# Designing an antibody Fv against a DUF4926 protein

The target is a DUF4926 domain-containing protein from Vequintavirinae, and the sequence used here may be just one domain of it.

Target: MNLDQIVTGSKVKFNPNQDRMEEDYSLDGVSIGDIGIVVGVDCGDVLVDFTRQDGTVSEGFYAFPEDLEIVHES

Starting design: VH: QITLKESGPTLVKPTQTLTLTCTFSGFPFSTRYMVLSWIRQPPGKALEWLASISSRGGTSNNPSLKSRLTVTKDTSKNQVVLTMTNMDPVDTATYYCARRDLRAPFAGAFDIWGQGTLVTVSS VL: DIQMTQSPSSLSTSVGDRVTITCRASQDAKFFLAWYQQKPGKAPKLLIYAAGNLQSGVASRFSGSGSGTDFTFTISSLQPEDVATYFCQQSFRVPFTFGQGTKLEIK

Structure prediction before any mutation:
């Protein structure tokens, strides 16, 4: 996913490389496939409020843009 | 074991361009979540964040100084470089290099700082 | 921009006293709030990250709390070596911004 396509308010899905996921992130309870709302961009990386599987939110989770997929309204 | 060290001129004349180098060691800057930043502190005043560069090459600049700042990296030399144009006496400050880790739970705090270098801008 | 307003600007108190410093953000900073100690001529030292987490190697008398816009830093029992300037910093929104500091002295 191209960073130019990500703006505050975008709905995204977490889709990292599973083999590198724990090296690249401290996951804070976020799982592959979790849905989040973009709240900012910094140094070309994306801050996301991800909703965990239990319904709680990981606020301000830094994600690399290549590990995000834009989710369009169904 | 982790160190950051700022180097460059200590005296700069008004209108000149300042170039500062941060040399780092003791951690891999190839790790995707590492960010190095430049922060300055005028004598007796608050710290001001200037710019950041991630290990992946992405940058952020303080909007108040936007066109004056360039931050680059040279991974082969373990260096990050700040260039600041059109220096003025109000830019006299101690300039720090500092590290951020983007992963929770650090929440982007600056966990490692260099000792800083005083830059005086004077005729 | 998120402005950080810190109070008090200076404080003079006695060894063993509880010290409380507050920081208010002009906009929601979530939990992205750090506290630093700076002694004259030295670089800042990180004490508290993510509003309430103690940095490794920092004495347990230091603590932090709060979220959103209101944050508190506490020294439970002031020691002579705690004479320094203390300041908060938000890292939720660029530009990252710092409080003006609280100069702490011992009577």
């Amino acid at each position: 996913m191209n960073l130019d396509q990500i703006v505050t308010g975008s709905k995204v899905k977490f889709n990292p490389n599973q083999d590198r996921m724990e090296e690249d992130y401290s996951l804070d309870g976020v799982s592959i496939g979790d849905i989040g709302i973009v709240v900012g961009v910094d140094c070309g990386d994306v801050l996301v409020d991800f909703t965990r599987q239990d319904g709680t939110v990981s606020e301000g989770f830094y994600a690399f843009p290549e590990d995000l997929e834009i989710v369009h309204e169904s | 074991q982790i160190t950051l060290k700022e180097s460059g001129p200590t005296l700069v004349k008004p209108t000149q361009t300042l170039t500062l180098t941060c040399t780092f060691s003791g951690f891999p800057f190839s790790t995707r979540y590492m960010v190095l930043s430049w922060i300055r502190q005028p004598p007796g005043k608050a710290l001001e964040w200037l710019a950041s560069i991630s290990s992946r090459g992405g940058t952020s600049n303080n909007p108040s100084l936007k066109s004056r700042l360039t931050v680059t990296k040279d991974t082969s030399k373990n260096q990050v470089v700040l260039t600041m144009t059109n220096m003025d006496p109000v830019d006299t400050a101690t300039y720090y290099c500092a590290r951020r880790d983007l992963r929770a739970p650090f929440a982007g705090a600056f966990d490692i700082w260099g000792q800083g270098t005083l830059v005086t801008v004077s005729s | 921009d998120i402005q950080m307003t810190q109070s008090p600007s200076s404080l003079s108190t006695s060894v063993g006293d509880r010290v409380t410093i507050t920081c208010r953000a002009s906009q929601d900073a979530k939990f992205f709030l750090a506290w630093y100690q700076q002694k004259p001529g030295k670089a800042p030292k990180l004490l508290i990250y993510a509003a309430g987490n103690l940095q490794s190697g920092v004495a347990s008398r230091f603590s932090g709390s709060g979220s959103g816009t209101d944050f508190t830093f506490t020294i439970s029992s002031l020691q002579p070596e705690d004479v320094a300037t203390y300041f908060c910093q938000q890292s939720f929104r660029v530009p990252f911004t710092f409080g003006q500091g609280t100069k702490l002295e011992i009577k």

The binding site spans strands, loops and helical turns. It mixes acidic residues, including Asp24, Asp42, Asp45, Asp49, Glu59 and Glu66, with the hydrophobic surfaces of Leu47, Tyr62 and Phe64.

Binder residues are marked VH or VL, and all others belong to the target. Numbering is sequential along each chain. All structures and effects on binding described here are computed, not measured in a laboratory. Each trial starts from the best design so far, and its edits are kept only if they improve on it.

## Trial 1: VH 107

With the edit of VH alanine 107 to lysine, the modelled interface improves. Alanine at this CDR-H3 position has no lasting contact, whereas lysine hydrogen-bonds to the backbone of target Glu59, probably thanks to its longer reach. The edit is kept.

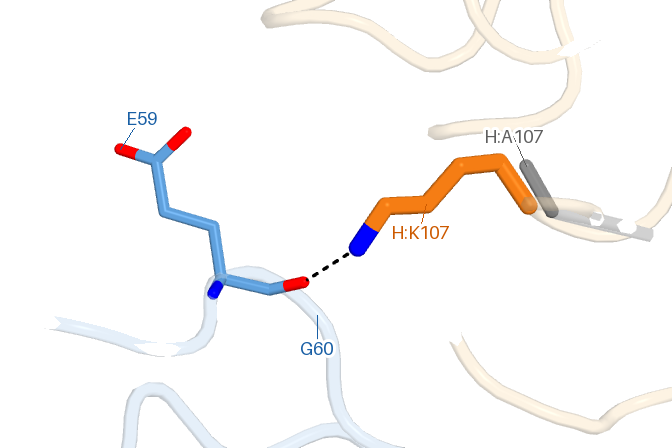
VH alanine 107 to lysine beside target Glu59 and Gly60, with the old side chain gray, the new one orange and target residues blue. In every panel, a dashed line is a polar contact in that particular model; the text goes by what most predictions agree on, which may be fewer bonds.

## Trial 2: VH 100, VH 107 and VL 32

Editing VH arginine 100 to histidine, VH lysine 107 to threonine and VL phenylalanine 32 to histidine gives a far poorer predicted binder. Previously, VH Arg100 binds target Asp42 and Tyr62, VH Lys107 reaches Glu59, and VL Phe32 rests against Leu47 and Gly60. The variant cannot be placed reliably, so its contacts are unknown and no single edit can be blamed.

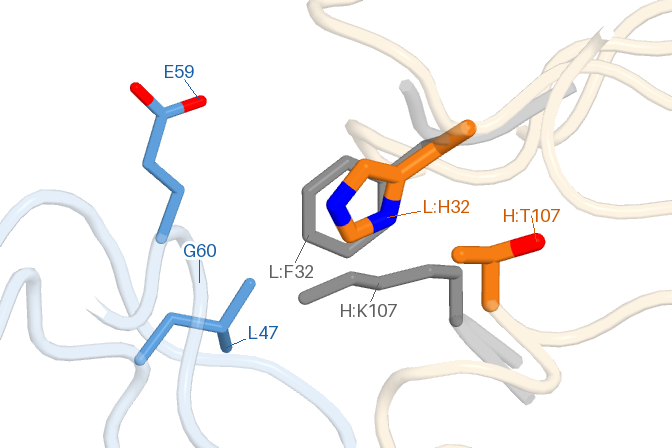
VL phenylalanine 32 to histidine and VH lysine 107 to threonine, with target Leu47, Glu59 and Gly60.

## Trial 3: VH 58

Changing VH glycine 58 to leucine decreases predicted affinity. This CDR-H2 glycine only grazes target Cys43, while leucine lies against Cys43 and Gly44. The added contact does not explain the decline; the loop may need glycine's backbone flexibility.

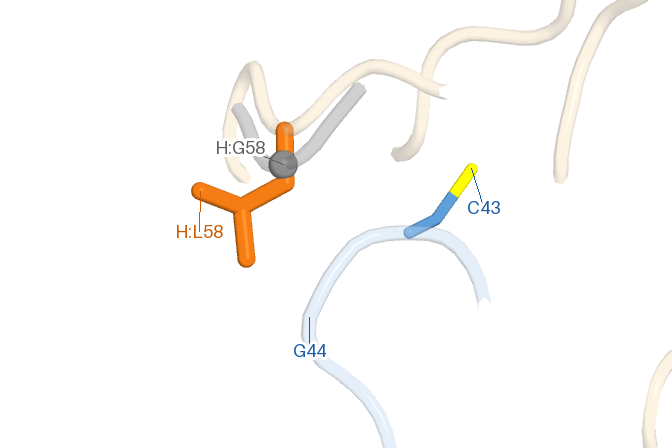
VH glycine 58 to leucine, near target Cys43 and Gly44.

## Trial 4: VH 58

The edit of VH glycine 58 to glutamine is predicted to destabilize the complex. Glutamine merely brushes target Cys43 and Gly44, and VH Ser60 loses its hydrogen bond to Asp42. Both polar and hydrophobic replacements fare worse, suggesting that glycine itself suits this loop.

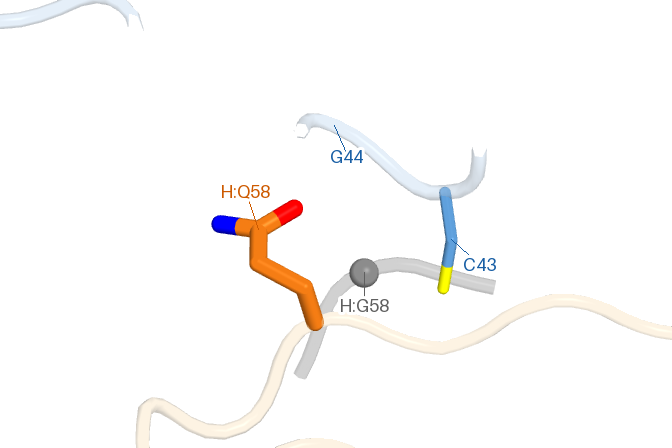
VH glycine 58 to glutamine, near target Cys43 and Gly44.

## Trial 5: VH 59, VH 100 and VL 30

With VH threonine 59 to serine, VH arginine 100 to tryptophan and VL lysine 30 to isoleucine, the modelled interface deteriorates sharply. No trustworthy binding arrangement emerges. VH Thr59 has little contact to lose, but VH Arg100 and VL Lys30 form salt bridges to target Asp42 and Asp49, respectively, which neutral replacements cannot reproduce.

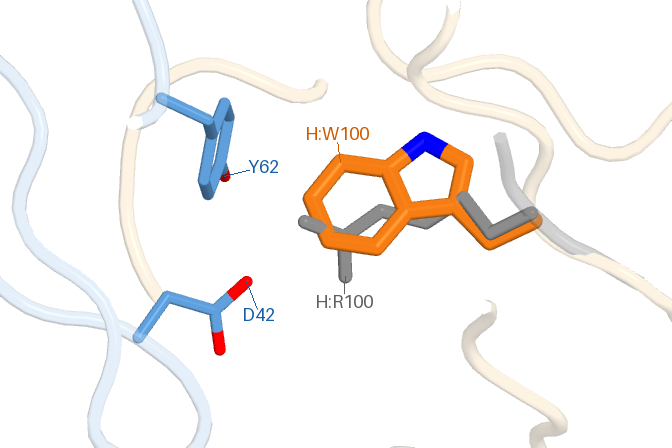
VH arginine 100 to tryptophan, overlaid on the earlier design's pose, with target Asp42 and Tyr62.

## Trial 6: VH 32

Changing VH arginine 32 to tryptophan greatly decreases predicted affinity. This CDR-H1 arginine forms salt bridges with target Asp24, Glu66 and Asp67 and leans on Phe64, despite the like charge of nearby Arg20. With tryptophan, the binder's placement becomes uncertain. Lost charge is a likely cause, perhaps compounded by bulk.

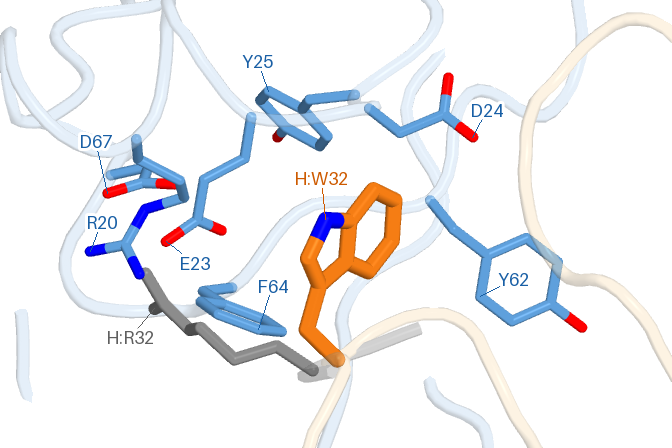
VH arginine 32 to tryptophan, among target residues including Arg20, Asp24, Phe64 and Asp67.

## Trial 7: VH 59 and VL 94

Pairing VH threonine 59 to tyrosine with VL valine 94 to arginine yields a much poorer predicted binder. The original residues lightly touch target Cys43 and Asp42, respectively, and the variant has no dependable pose. Either larger side chain might crowd the interface, even though the arginine is introduced near an acid.

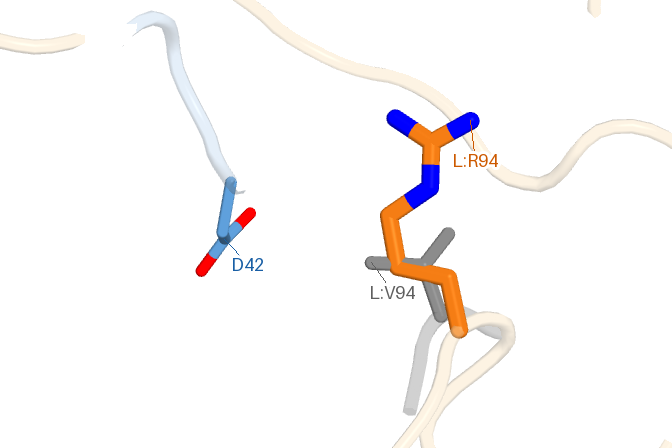
VL valine 94 to arginine, overlaid on the earlier design's pose, with target Asp42.

## Trial 8: VH 102 and VL 96

Together, VH leucine 102 to arginine and VL phenylalanine 96 to tyrosine are predicted to stabilize the complex. In CDR-H3, arginine retains leucine's contact with target Tyr62, adding salt bridges to Asp42 and Asp45 and a hydrogen bond to the Asp42 backbone. In CDR-L3, tyrosine turns a glancing contact with Asp42 into a hydrogen bond. Either edit could account for the gain, and both are kept.

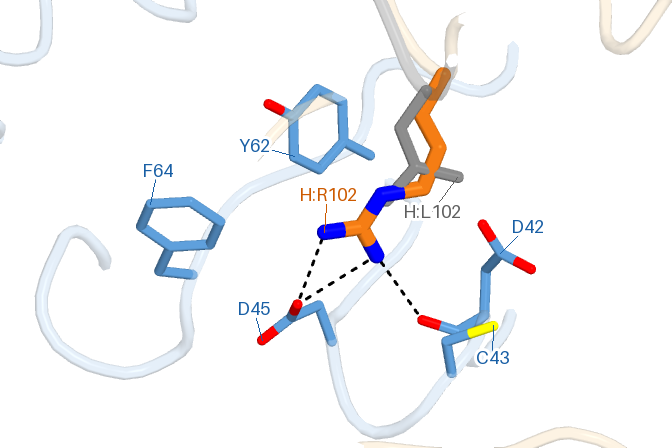
VH leucine 102 to arginine, with target Asp42, Cys43, Asp45, Tyr62 and Phe64.

## Trial 9: VH 32 and VL 32

After editing VH arginine 32 to asparagine and VL phenylalanine 32 to arginine, the modelled interface deteriorates. Asparagine still touches target Phe64 but loses the salt bridge to Asp24. The VL edit trades ring packing against Glu59 and Gly60 for a hydrogen bond to the Gly60 backbone. Either loss may matter.

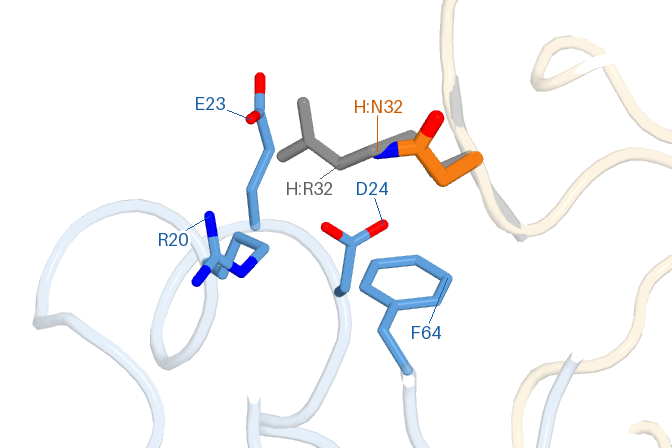
VH arginine 32 to asparagine, with target Arg20, Glu23, Asp24 and Phe64.

## Trial 10: VH 34, VH 110 and VL 30

Combining VH methionine 34 to leucine, VH phenylalanine 110 to leucine and VL lysine 30 to arginine increases predicted affinity. Neither VH position contacts the target steadily, before or after. In CDR-L1, the lysine has by now shifted to target Glu59; arginine pairs with Asp49 instead, and VL Phe31 settles against Glu59. This rearrangement may help, but so may indirect effects of the leucines. All three edits are kept.

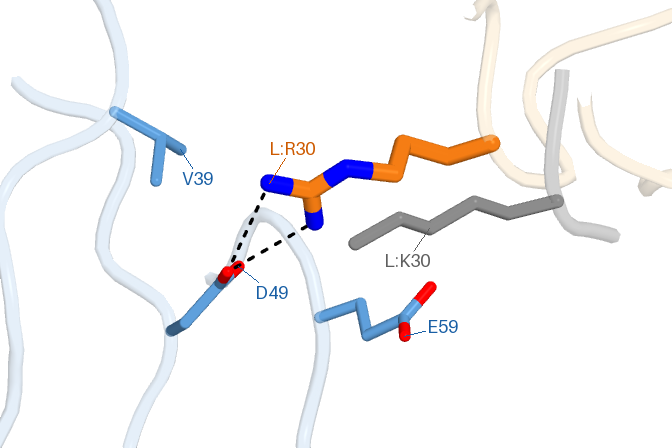
VL lysine 30 to arginine, with target Val39, Asp49 and Glu59.

## Trial 11: VH 54

The edit of VH serine 54 to phenylalanine is predicted to destabilize the complex severely. Serine skims target Cys43 and Asp45, whereas the ring presses against them. Some contacts form elsewhere, but VH Arg100 loses its salt bridge to Asp42, VH Arg32 loses Glu23, and VH Ser60 switches from Cys43 to Asp42. The added bulk probably disturbs this polar network.

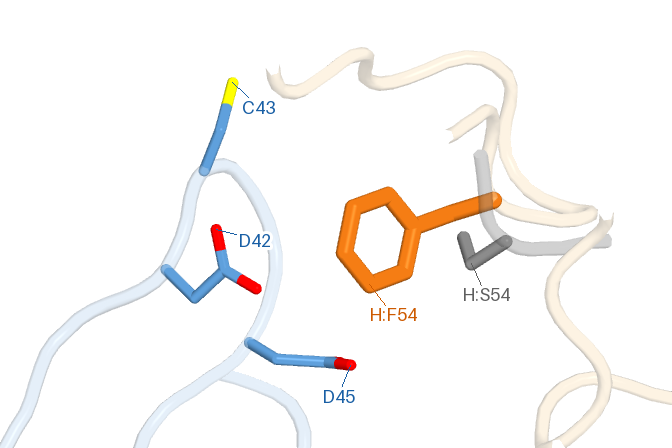
VH serine 54 to phenylalanine, with target Asp42, Cys43 and Asp45.

## Trial 12: VH 32, VH 104 and VH 106

Editing VH arginine 32 to isoleucine, VH alanine 104 to arginine and VH phenylalanine 106 to methionine makes a poorer predicted binder. Isoleucine nestles against target Tyr25, Tyr62 and Phe64 but gives up salt bridges to Glu23 and Asp24. The new arginine pairs with Asp28, yet loses alanine's contact with Phe61 and approaches the positive target Arg52. CDR-H3 contacts with Leu27 also disappear. The losses appear to outweigh the gains.

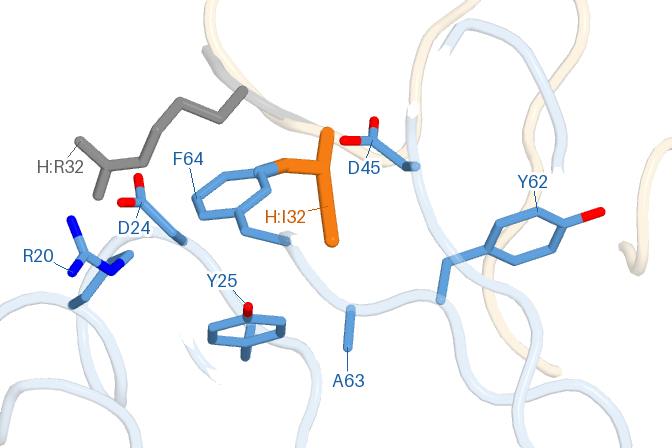
VH arginine 32 to isoleucine, among target residues including Asp24, Tyr25, Tyr62 and Phe64.

## Trial 13: VH 105

Changing VH proline 105 to glutamate leaves predicted affinity about the same. Proline's packing against target Leu27 gives way to a hydrogen bond with Ser26, and VH Arg103 likewise moves from Leu27 to Ser26. These and other shifts seem to balance, so proline stays.

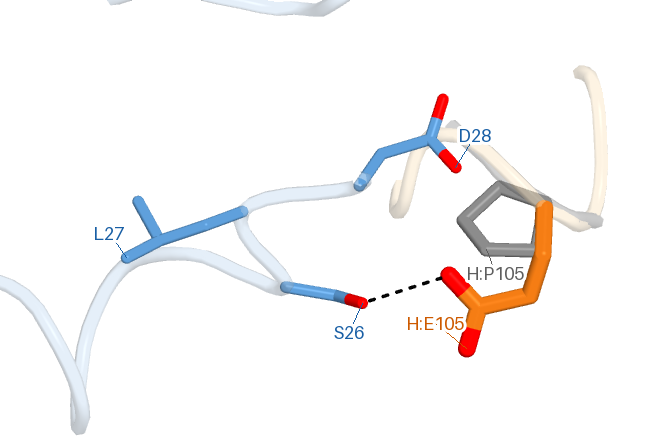
VH proline 105 to glutamate, with target Ser26, Leu27 and Asp28.

## Trial 14: VL 31

With VL phenylalanine 31 to arginine, the modelled interface is about as good as before. The ring's contact with target Glu59 is lost and arginine finds no steady partner, suggesting that this contact contributes little. Phenylalanine stays.

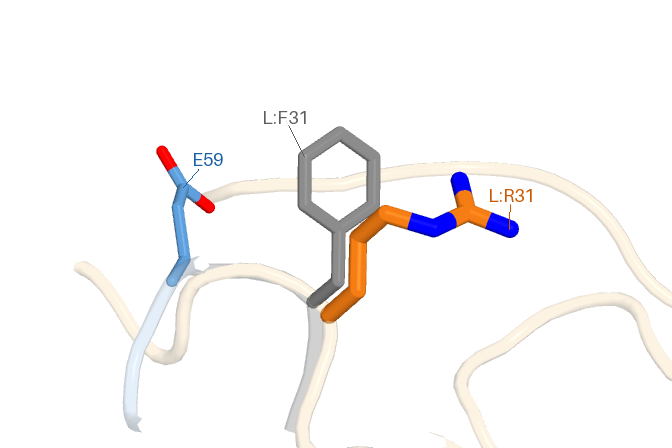
VL phenylalanine 31 to arginine, near target Glu59.

## Trial 15: VH 56, VH 59 and VL 96

The edits VH arginine 56 to histidine, VH threonine 59 to methionine and VL tyrosine 96 to asparagine together decrease predicted affinity. Histidine loses the salt bridges to target Asp45 and Glu66 and the contact with Phe64, while asparagine loses the hydrogen bond to Asp42. Methionine, like threonine, only brushes Cys43 and Gly44, so the lost polar contacts are the likelier cause.

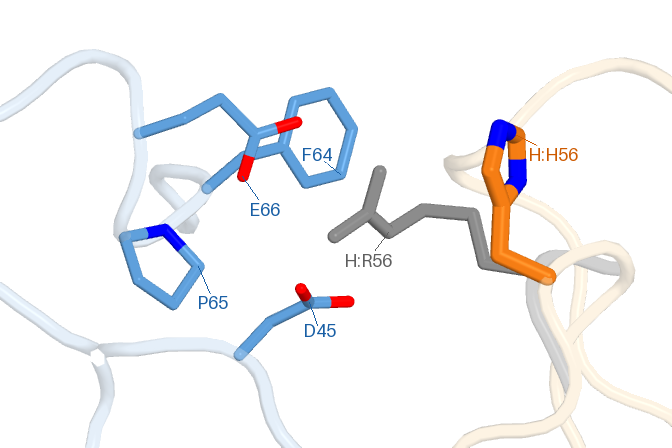
VH arginine 56 to histidine, with target Asp45, Phe64, Pro65 and Glu66.

## Trial 16: VH 58 and VL 30

With VH glycine 58 to valine and VL arginine 30 to glutamate, predicted affinity decreases steeply. Valine sits more closely against target Cys43 but removes the flexible glycine. Glutamate replaces the salt bridge to Asp49 with a negative charge near Asp49 and Glu59. Repulsion and loop strain may both contribute.

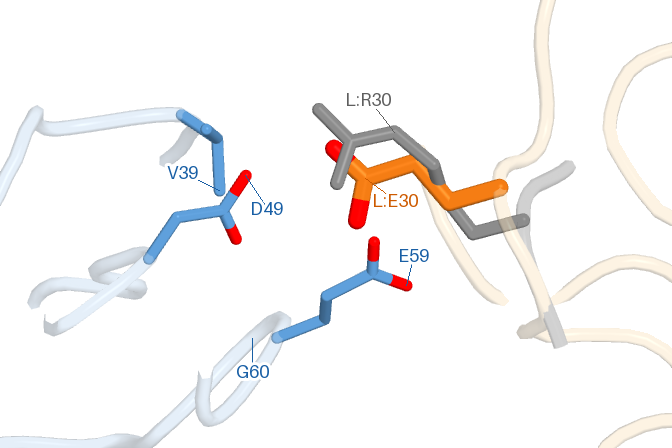
VL arginine 30 to glutamate, with target Val39, Asp49, Glu59 and Gly60.

## What this target wants from a binder

The best design overall comes from trial 10 and is a far better predicted binder than the start, with a confidently modelled interface. Its edits give VH Leu34, Arg102, Lys107 and Leu110, and VL Arg30 and Tyr96.

Final design: VH: QITLKESGPTLVKPTQTLTLTCTFSGFPFSTRYLVLSWIRQPPGKALEWLASISSRGGTSNNPSLKSRLTVTKDTSKNQVVLTMTNMDPVDTATYYCARRDRRAPFKGALDIWGQGTLVTVSS VL: DIQMTQSPSSLSTSVGDRVTITCRASQDARFFLAWYQQKPGKAPKLLIYAAGNLQSGVASRFSGSGSGTDFTFTISSLQPEDVATYFCQQSFRVPYTFGQGTKLEIK

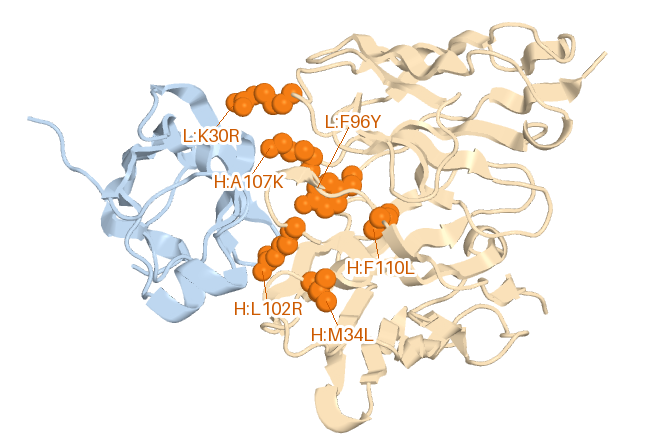
The final complex, with the target pale blue, the binder pale orange and side chains that differ from the start as orange spheres.

The predictions favor long, positive side chains placed to meet particular target acids. VH Arg32 pairs with Glu23 and Asp24, VH Arg56 with Asp45 and Glu66, VH Arg100 with Asp42, VH Arg102 with Asp42 and Asp45, and VL Arg30 with Asp49. Hydrogen bonds from VH Lys107 to the Glu59 backbone and from VL Tyr96 to Asp42 accompany them, as does aromatic packing by VL Phe32.

The predictions also favor keeping VH Ser54 and VH Gly58 small beside target Cys43, while VH 105 and VL 31 tolerate the replacements tried. They disfavor removing the paired arginines, adding bulk around Cys43, and placing negative charge near Asp49 and Glu59. Extra positive charge alone is not enough: it appears to help where it reaches a partner without disrupting existing contacts.